Reading a nanobody interface, one mutation at a time

Our target is an RNA-binding protein from Bacteroidota, or possibly one domain of it: MSDQYYRFNKDNVRRKTGTISLKEAIDDLLNLYKLRGKYNETYIVAYWEKIMGKPIASRTSKIYVSEGKLFIQIDSAPLRSELLMAKNKIIQLINQEIGEEMIREVIFI

Our binder is a nanobody, which starts from this sequence: QLQLVESGGGLVQAGGSMRLSCAASRNIEDYRMGWHRQAPGKQRELVAKISFLIAQYADSVKGRFTISRDNTKNTVYLQMNSLKVEDTAVYYCAAVDYDTEEQYWGQGTQVTVSS

In silico complex, binder last:
Amino acid sequence: MSDQYYRFNKDNVRRKTGTISLKEAIDDLLNLYKLRGKYNETYIVAYWEKIMGKPIASRTSKIYVSEGKLFIQIDSAPLRSELLMAKNKIIQLINQEIGEEMIREVIFI
Amino acid sequence: QLQLVESGGGLVQAGGSMRLSCAASRNIEDYRMGWHRQAPGKQRELVAKISFLIAQYADSVKGRFTISRDNTKNTVYLQMNSLKVEDTAVYYCAAVDYDTEEQYWGQGTQVTVSS
Repeated sequence: MSDQYYRFNKDNVRRKTGTISLKEAIDDLLNLYKLRGKYNETYIVAYWEKIMGKPIASRTSKIYVSEGKLFIQIDSAPLRSELLMAKNKIIQLINQEIGEEMIREVIFI
Repeated sequence: QLQLVESGGGLVQAGGSMRLSCAASRNIEDYRMGWHRQAPGKQRELVAKISFLIAQYADSVKGRFTISRDNTKNTVYLQMNSLKVEDTAVYYCAAVDYDTEEQYWGQGTQVTVSS
């Protein structure tokens, strides 16, 4: 066995030769899909300051993504009020950064 | 204390353009910034304000005025195009702290639009 390894790599041809079952193919797709979704969620959180800027990030005490919804806790009441009026802009900025329509709704908690 | 100094005002012909600047004495990163104006005999009114994500304008200036900010220069701008005589006023820069809501005002700069 040589796995080369491992990386994620579009040129990574199968490490084994031969036919895989439909179930294995479906499982592989689900795993790839799960990894892509988790990567995007992690990216938004890790790059929140880059996407939204330091003043917003420094006043954000909680942020996470669940099922296309972005959940944000903003510690400053005046900032929270202004961001409520700008939900569509927040969605636009994040989805542009990701390159796909991932976030559909912003919820302030 | 945050100090604000406006500049760029003066006399301009109707239909002309003018750009106002507001220099801050320190970093404005944590402030909402805005421009207000007061014509003789009238109350001070909001012209434009800018947060981190959105800018808002009085109906009377939409499409003609643009507010912008450059946090690296601690400066806010008001680009005024298609000026009208009724735009004549003293223009004031304002800053509002995001957290405390304290307000700071400049001394104003006169803009006069002649027909």

The site is a largely helical surface of the target, where nonpolar residues such as M52, P55, I56, P78, L79 and L83 lie alongside the charged R59 and E82. The nanobody meets it with all three of its binding loops, CDR1, CDR2 and CDR3. We number residues sequentially along each chain, rather than by an antibody scheme.

Every structure and every outcome here is computed, and none is measured. We compare each mutant with the current lead, the best design up to that point, beginning with the starting sequence.

Take Q56A first, which shortens a CDR2 glutamine that has no steady contact with the target. It is predicted to be tolerated, and the current lead stays. Alanine makes no steady contact either, and although binder I54 now rests against target A86, that brings no evident benefit.

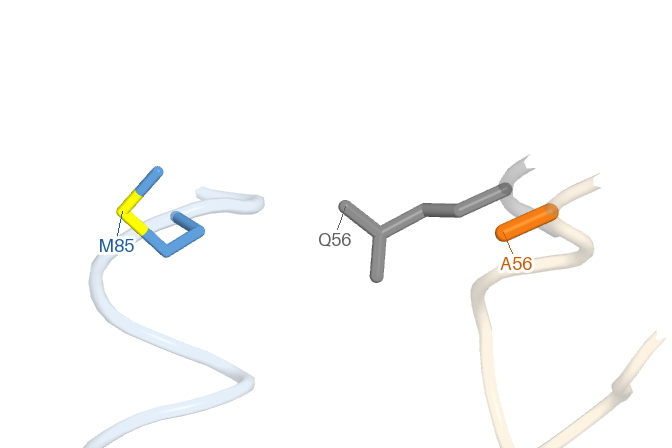
Binder Q56A near target M85, with the old side chain in gray, the new one in orange and the target's residues in blue. Dashes in these pictures mark polar contacts in a single prediction; the text counts only contacts that most of the models share.

In the same loop, I54V takes one carbon from an isoleucine that only grazes target A86. The prediction is essentially unchanged, so we keep isoleucine. Valine brushes target E82 and A86, and binder Y98 picks up target P78. One light contact seems about as good as another here.

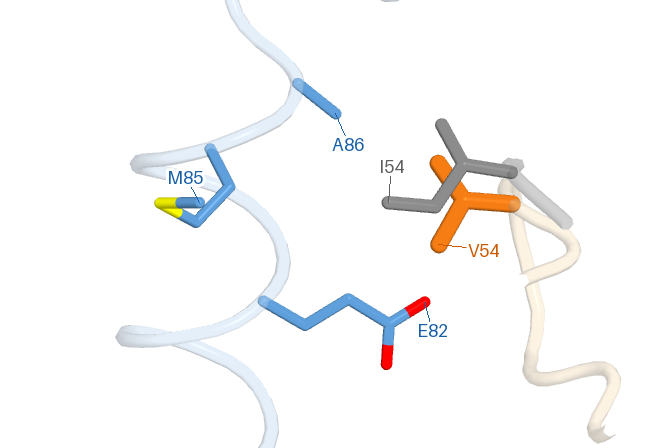
Binder I54V beside target E82, M85 and A86.

Over in CDR1, E29K reverses the charge of a glutamate at the fringe of target K54 and P55. This is a predicted loss. The mutant cannot be placed on the target with confidence, so we have no new contacts to read. Repulsion from target K54 is plausible, but remains a guess.

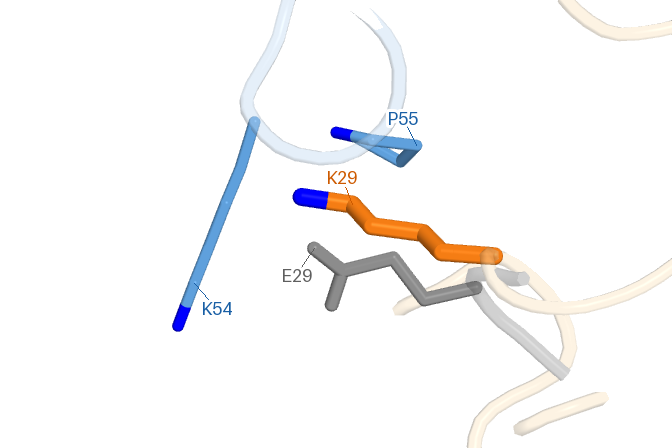
Binder E29K overlaid on the earlier design's pose, with target K54 and P55.

S51G removes the side chain of a CDR2 serine that hydrogen-bonds to target E82. The result is a large predicted gain, and this mutant becomes the current lead. Glycine itself hardly meets the target, but the backbones of binder F52, L53 and I54 now all hydrogen-bond to E82. Backbone NH groups are good partners for a carboxylate, and glycine probably gives the loop the room or flexibility to gather them around it.

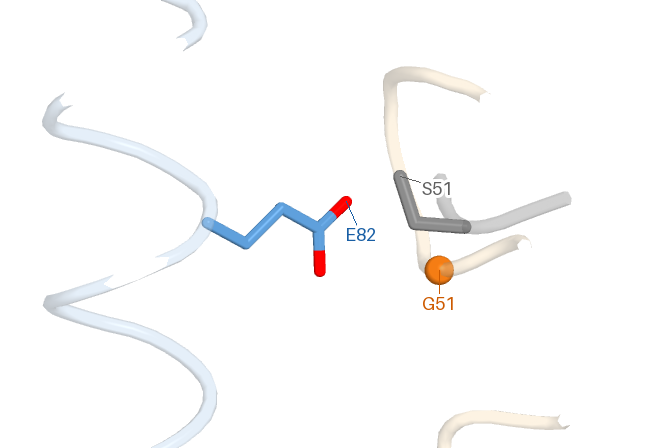
Binder S51G next to target E82.

Now to CDR3, where D99W puts tryptophan in place of an aspartate that forms a salt bridge with target R59. It is predicted to be severely damaging. Tryptophan spreads across target P55, I56, R59, S76 and L79, yet the salt bridge is gone, as is the one from binder D30 to R59. Binder F52 also leaves target P55, and binder I54 loses its bond to target E82. Apparently the added surface cannot replace the charge pairing.

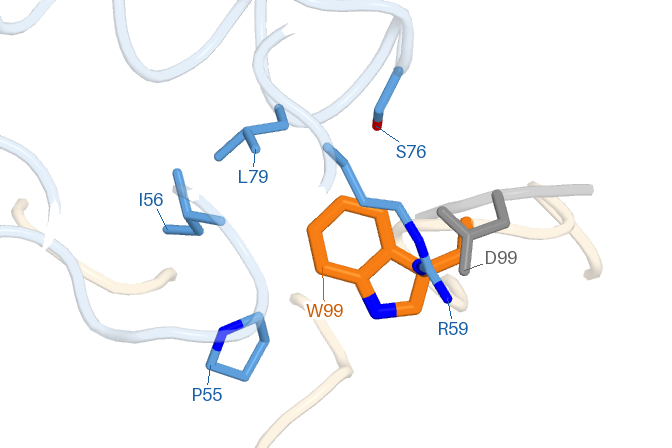
Binder D99W among target P55, I56, R59, S76 and L79.

L53Y brings an aromatic ring to a CDR2 position where leucine lies against target M52 and L83 and bonds to E82 through its backbone. We get a predicted loss. Tyrosine keeps that bond and M52 but trades L83 for target I56, and binder I54 loses its own backbone bond. The longer, flatter side chain may fit this nonpolar patch less well.

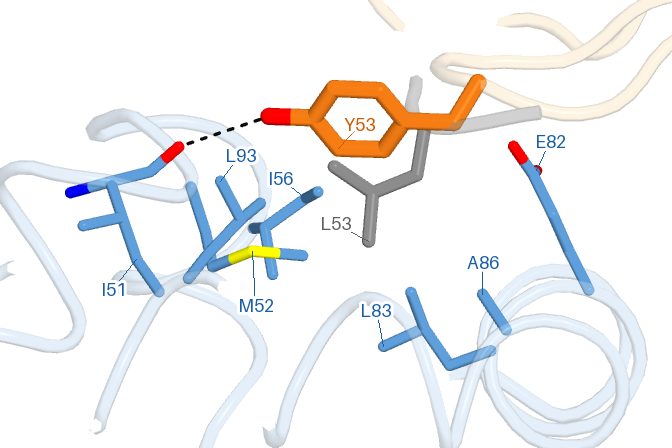
Binder L53Y with surrounding target residues, including M52, I56, E82 and L83.

D30Y replaces the CDR1 aspartate that makes the other salt bridge to target R59. Here the predicted loss is large. Tyrosine leans on target P55 and R59 but offers no negative charge. Elsewhere, binder E29 and L53 gain packing, binder Q56 and Y98 lose some, and the bond from binder I54 to target E82 disappears. Among these changes, the missing salt bridge is the likeliest cause.

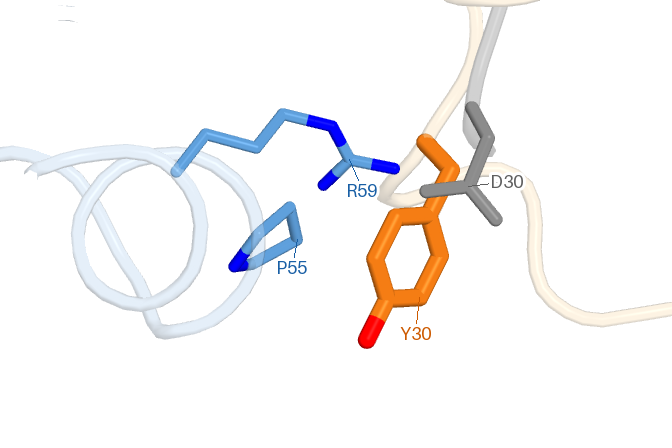
Binder D30Y beside target P55 and R59.

With E101K, we reverse the charge of a CDR3 glutamate that sits against target P78. The mutation is predicted to be damaging. Lysine finds no steady partner, and binder Y98 no longer rests on target R59. The glutamate had no salt bridge to lose, so lost packing may be responsible, though a longer-range charge effect is also possible.

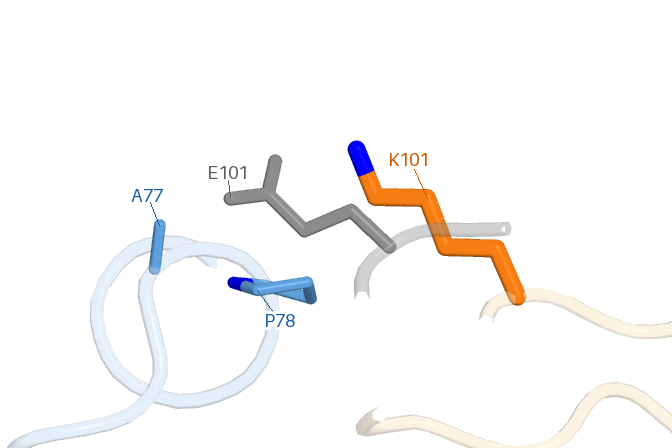
Binder E101K near target A77 and P78.

G51N puts asparagine where the CDR2 glycine just reaches target E82. A large predicted loss follows. The binder shifts its pose, with asparagine only skimming target I56 and E82. Binder R32 gains a salt bridge to E82 and binder E29 meets target P55, but binder F52 and L53 lose their backbone bonds to E82, and F52 leaves target L79. As with serine, a side chain here seems to keep the backbone from closing on the carboxylate.

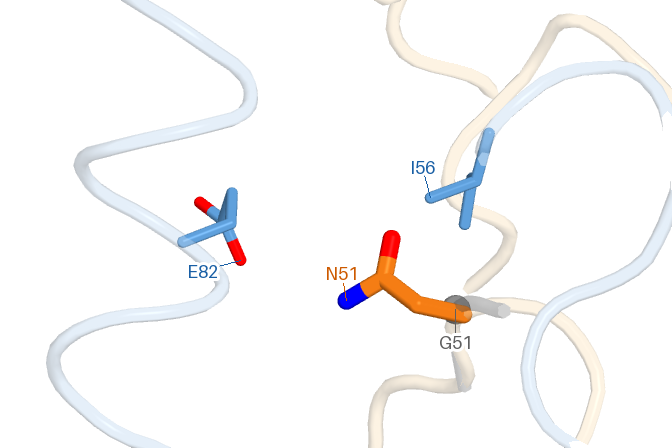
Binder G51N with target I56 and E82, the old binder overlaid on the new pose.

Q103L swaps a CDR3 glutamine with no lasting target contact for leucine. It is predicted to be tolerated, without displacing the current lead. Leucine likewise finds no partner, and binder Q56 slips off target M85 at no apparent cost, which suggests that contact matters little.

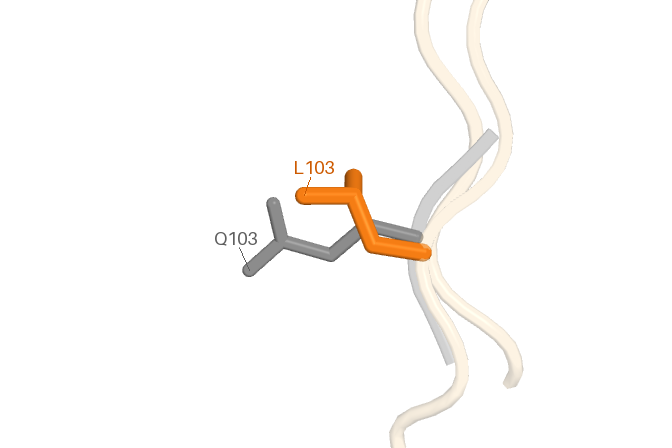
Binder Q103L, with no target residue close enough to be drawn.

L53I moves a methyl branch on the CDR2 leucine that contacts target M52 and L83. This is predicted to be damaging. Isoleucine keeps L83 and the backbone bond to target E82, and reaches target I56 and K89, but gives up M52. Binder Y98 also comes off target R59. Since both side chains are nonpolar and equal in size, shape is the likely difference.

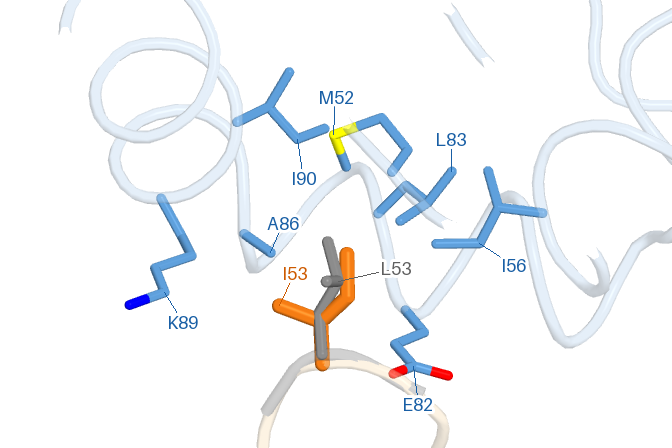
Binder L53I among target residues including M52, I56, L83 and K89.

D99Y substitutes tyrosine for the CDR3 aspartate paired with target R59. The outcome is a large predicted loss. No reliable pose emerges, so we cannot say what tyrosine touches. Like tryptophan, it removes the charge and adds bulk, and either could contribute.

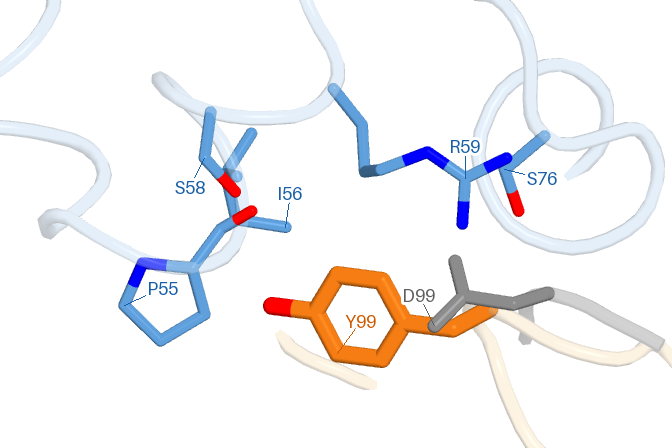
Binder D99Y with target P55, I56, S58, R59 and S76.

Next door, Y98W enlarges a CDR3 tyrosine that lies against target R59, P78 and L79, hydrogen-bonds to E82, and makes a backbone hydrogen bond with S76. We see a predicted loss. Tryptophan contacts P78, L79 and E82 but makes neither hydrogen bond and leaves R59. Binder E29 and L53 gain some packing, which probably cannot make up for those polar links.

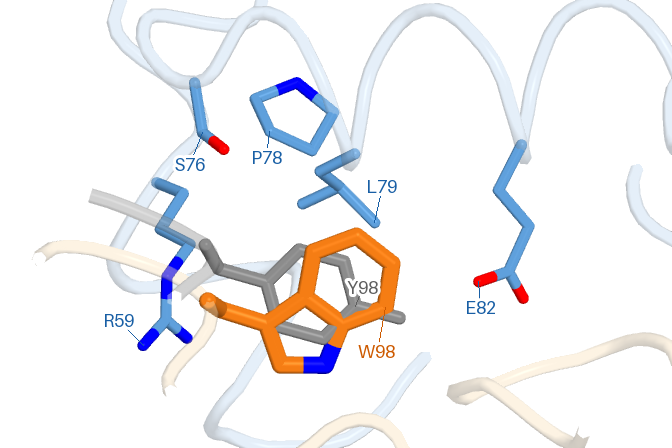
Binder Y98W beside target R59, S76, P78, L79 and E82.

V96L lengthens a CDR3 valine that rests on target P78. It is predicted to be advantageous, and joins S51G in the current lead. Leucine rests on the same proline, while binder I54 loses its backbone bond to target E82 and binder Q56 leaves target M85. Leucine may cover the proline ring more snugly, but the contacts alone do not explain the gain.

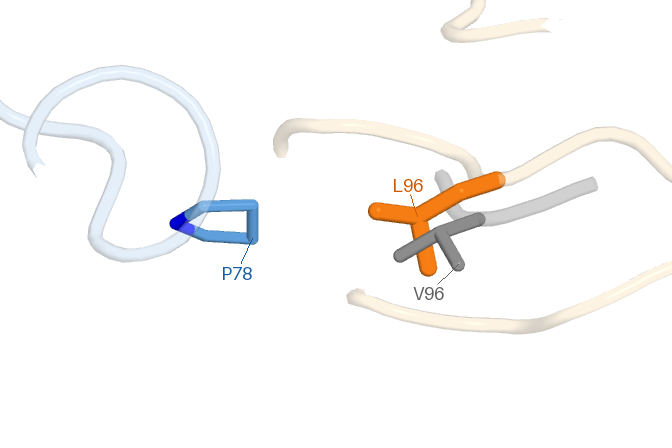
Binder V96L next to target P78.

L53E introduces a negative charge at the CDR2 leucine, which in this lead touches target M52, I56, L83 and I90. That gives a predicted loss. Glutamate abandons those partners and merely brushes target I51, and binder I54 loses target M85. Burying a carboxylate among nonpolar side chains is costly, which probably keeps it out of the patch.

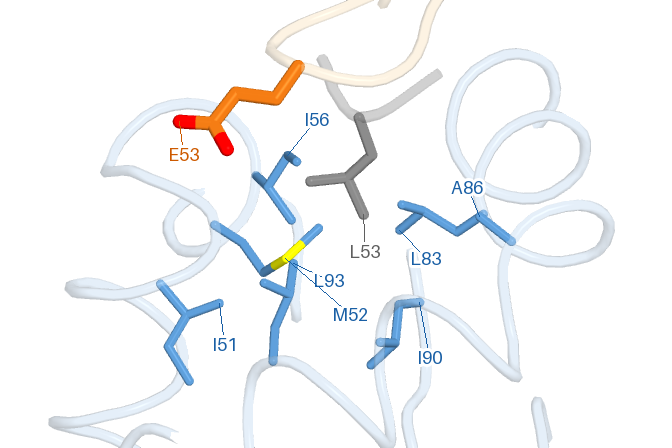
Binder L53E with target residues including I51, M52, I56, L83 and I90.

L53Y now appears alongside binder L96, replacing the same leucine with the same nonpolar partners. It is predicted to be damaging in this background too. Tyrosine holds target M52 and I56 but misses L83 and I90, even as binder E29 and Q56 gain target P55 and M85, respectively. Again the ring seems to fit only part of the patch.

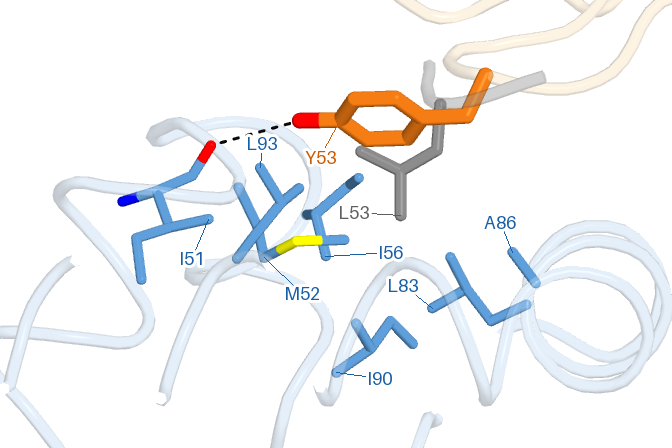
Binder L53Y among target residues including M52, I56, L83 and I90.

F52L trades a ring for a branched chain at a CDR2 position that touches target P55, I56 and L79. This is a predicted gain, and we carry it into the current lead. Leucine retains those partners and makes a backbone hydrogen bond to target E82, while binder E29 settles against target P55. The smaller side chain may let the loop seat more comfortably, although phenylalanine made the same bond in an earlier lead.

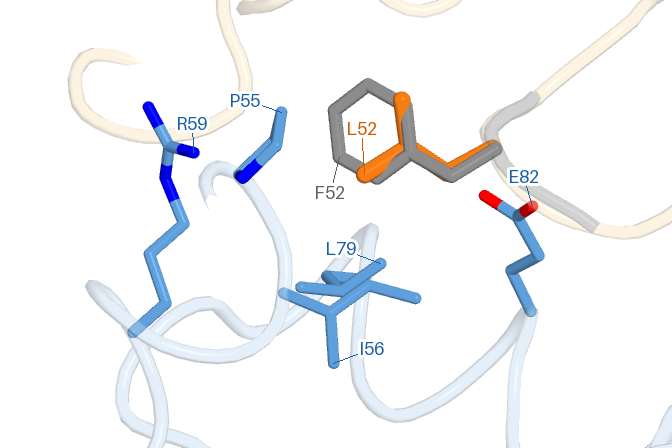
Binder F52L beside target P55, I56, R59, L79 and E82.

L53R places a long, positive side chain where the CDR2 leucine now contacts target M52, I56, L83, A86 and I90, with its backbone bonded to E82. It is predicted to be damaging. Arginine keeps M52, I56 and the E82 bond, and adds a hydrogen bond to the backbone of target I51. However, it loses the rest of the patch, and binder L52 leaves target L79. The new bond appears to be worth less than the lost packing.

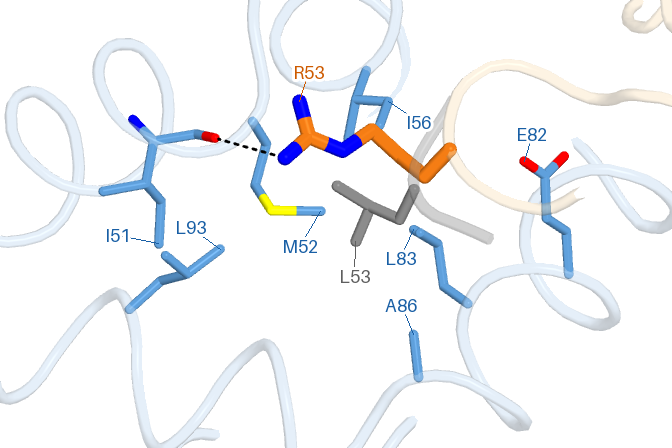
Binder L53R with target residues including I51, M52, I56, E82 and L83.

The best design, then, carries S51G, F52L and V96L. It shows a large predicted gain over the start, and its interface is modelled with confidence.

Here is its sequence: QLQLVESGGGLVQAGGSMRLSCAASRNIEDYRMGWHRQAPGKQRELVAKIGLLIAQYADSVKGRFTISRDNTKNTVYLQMNSLKVEDTAVYYCAALDYDTEEQYWGQGTQVTVSS

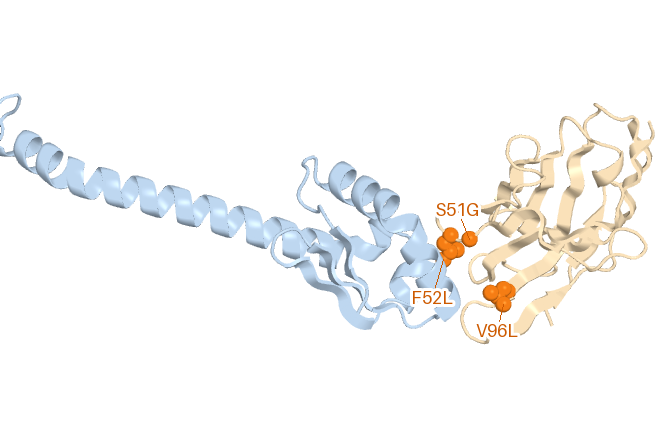
The whole final complex, with the target in pale blue, the binder in pale orange and the side chains that differ from the start as orange spheres.

So what does this target want from a binder? Around target E82, the predictions favor a CDR2 loop that offers its backbone, with glycine at binder position 51 rather than serine or asparagine. At target R59, they favor salt bridges from binder D30 and D99. Every aromatic replacement tried at those two positions brings a large predicted loss, even when it touches more of the target.

On the nonpolar surface, they favor leucines. Binder L52 covers target P55, I56 and L79, and binder L96 covers target P78. Binder L53 spans target M52, I56, L83, A86 and I90, and none of its replacements reaches both M52 and L83, so aromatic, charged and differently branched side chains look best avoided there. At binder position 98, they favor tyrosine, which combines packing with hydrogen bonds, over the bulkier tryptophan.

At the edges, the predictions favor glutamate over lysine at binder positions 29 and 101, while binder positions 54, 56 and 103 each tolerate the one substitution tried. Overall, they favor a binder that pairs acids with the target's R59, wraps backbone around its E82, and fits the nearby nonpolar surface without excess bulk.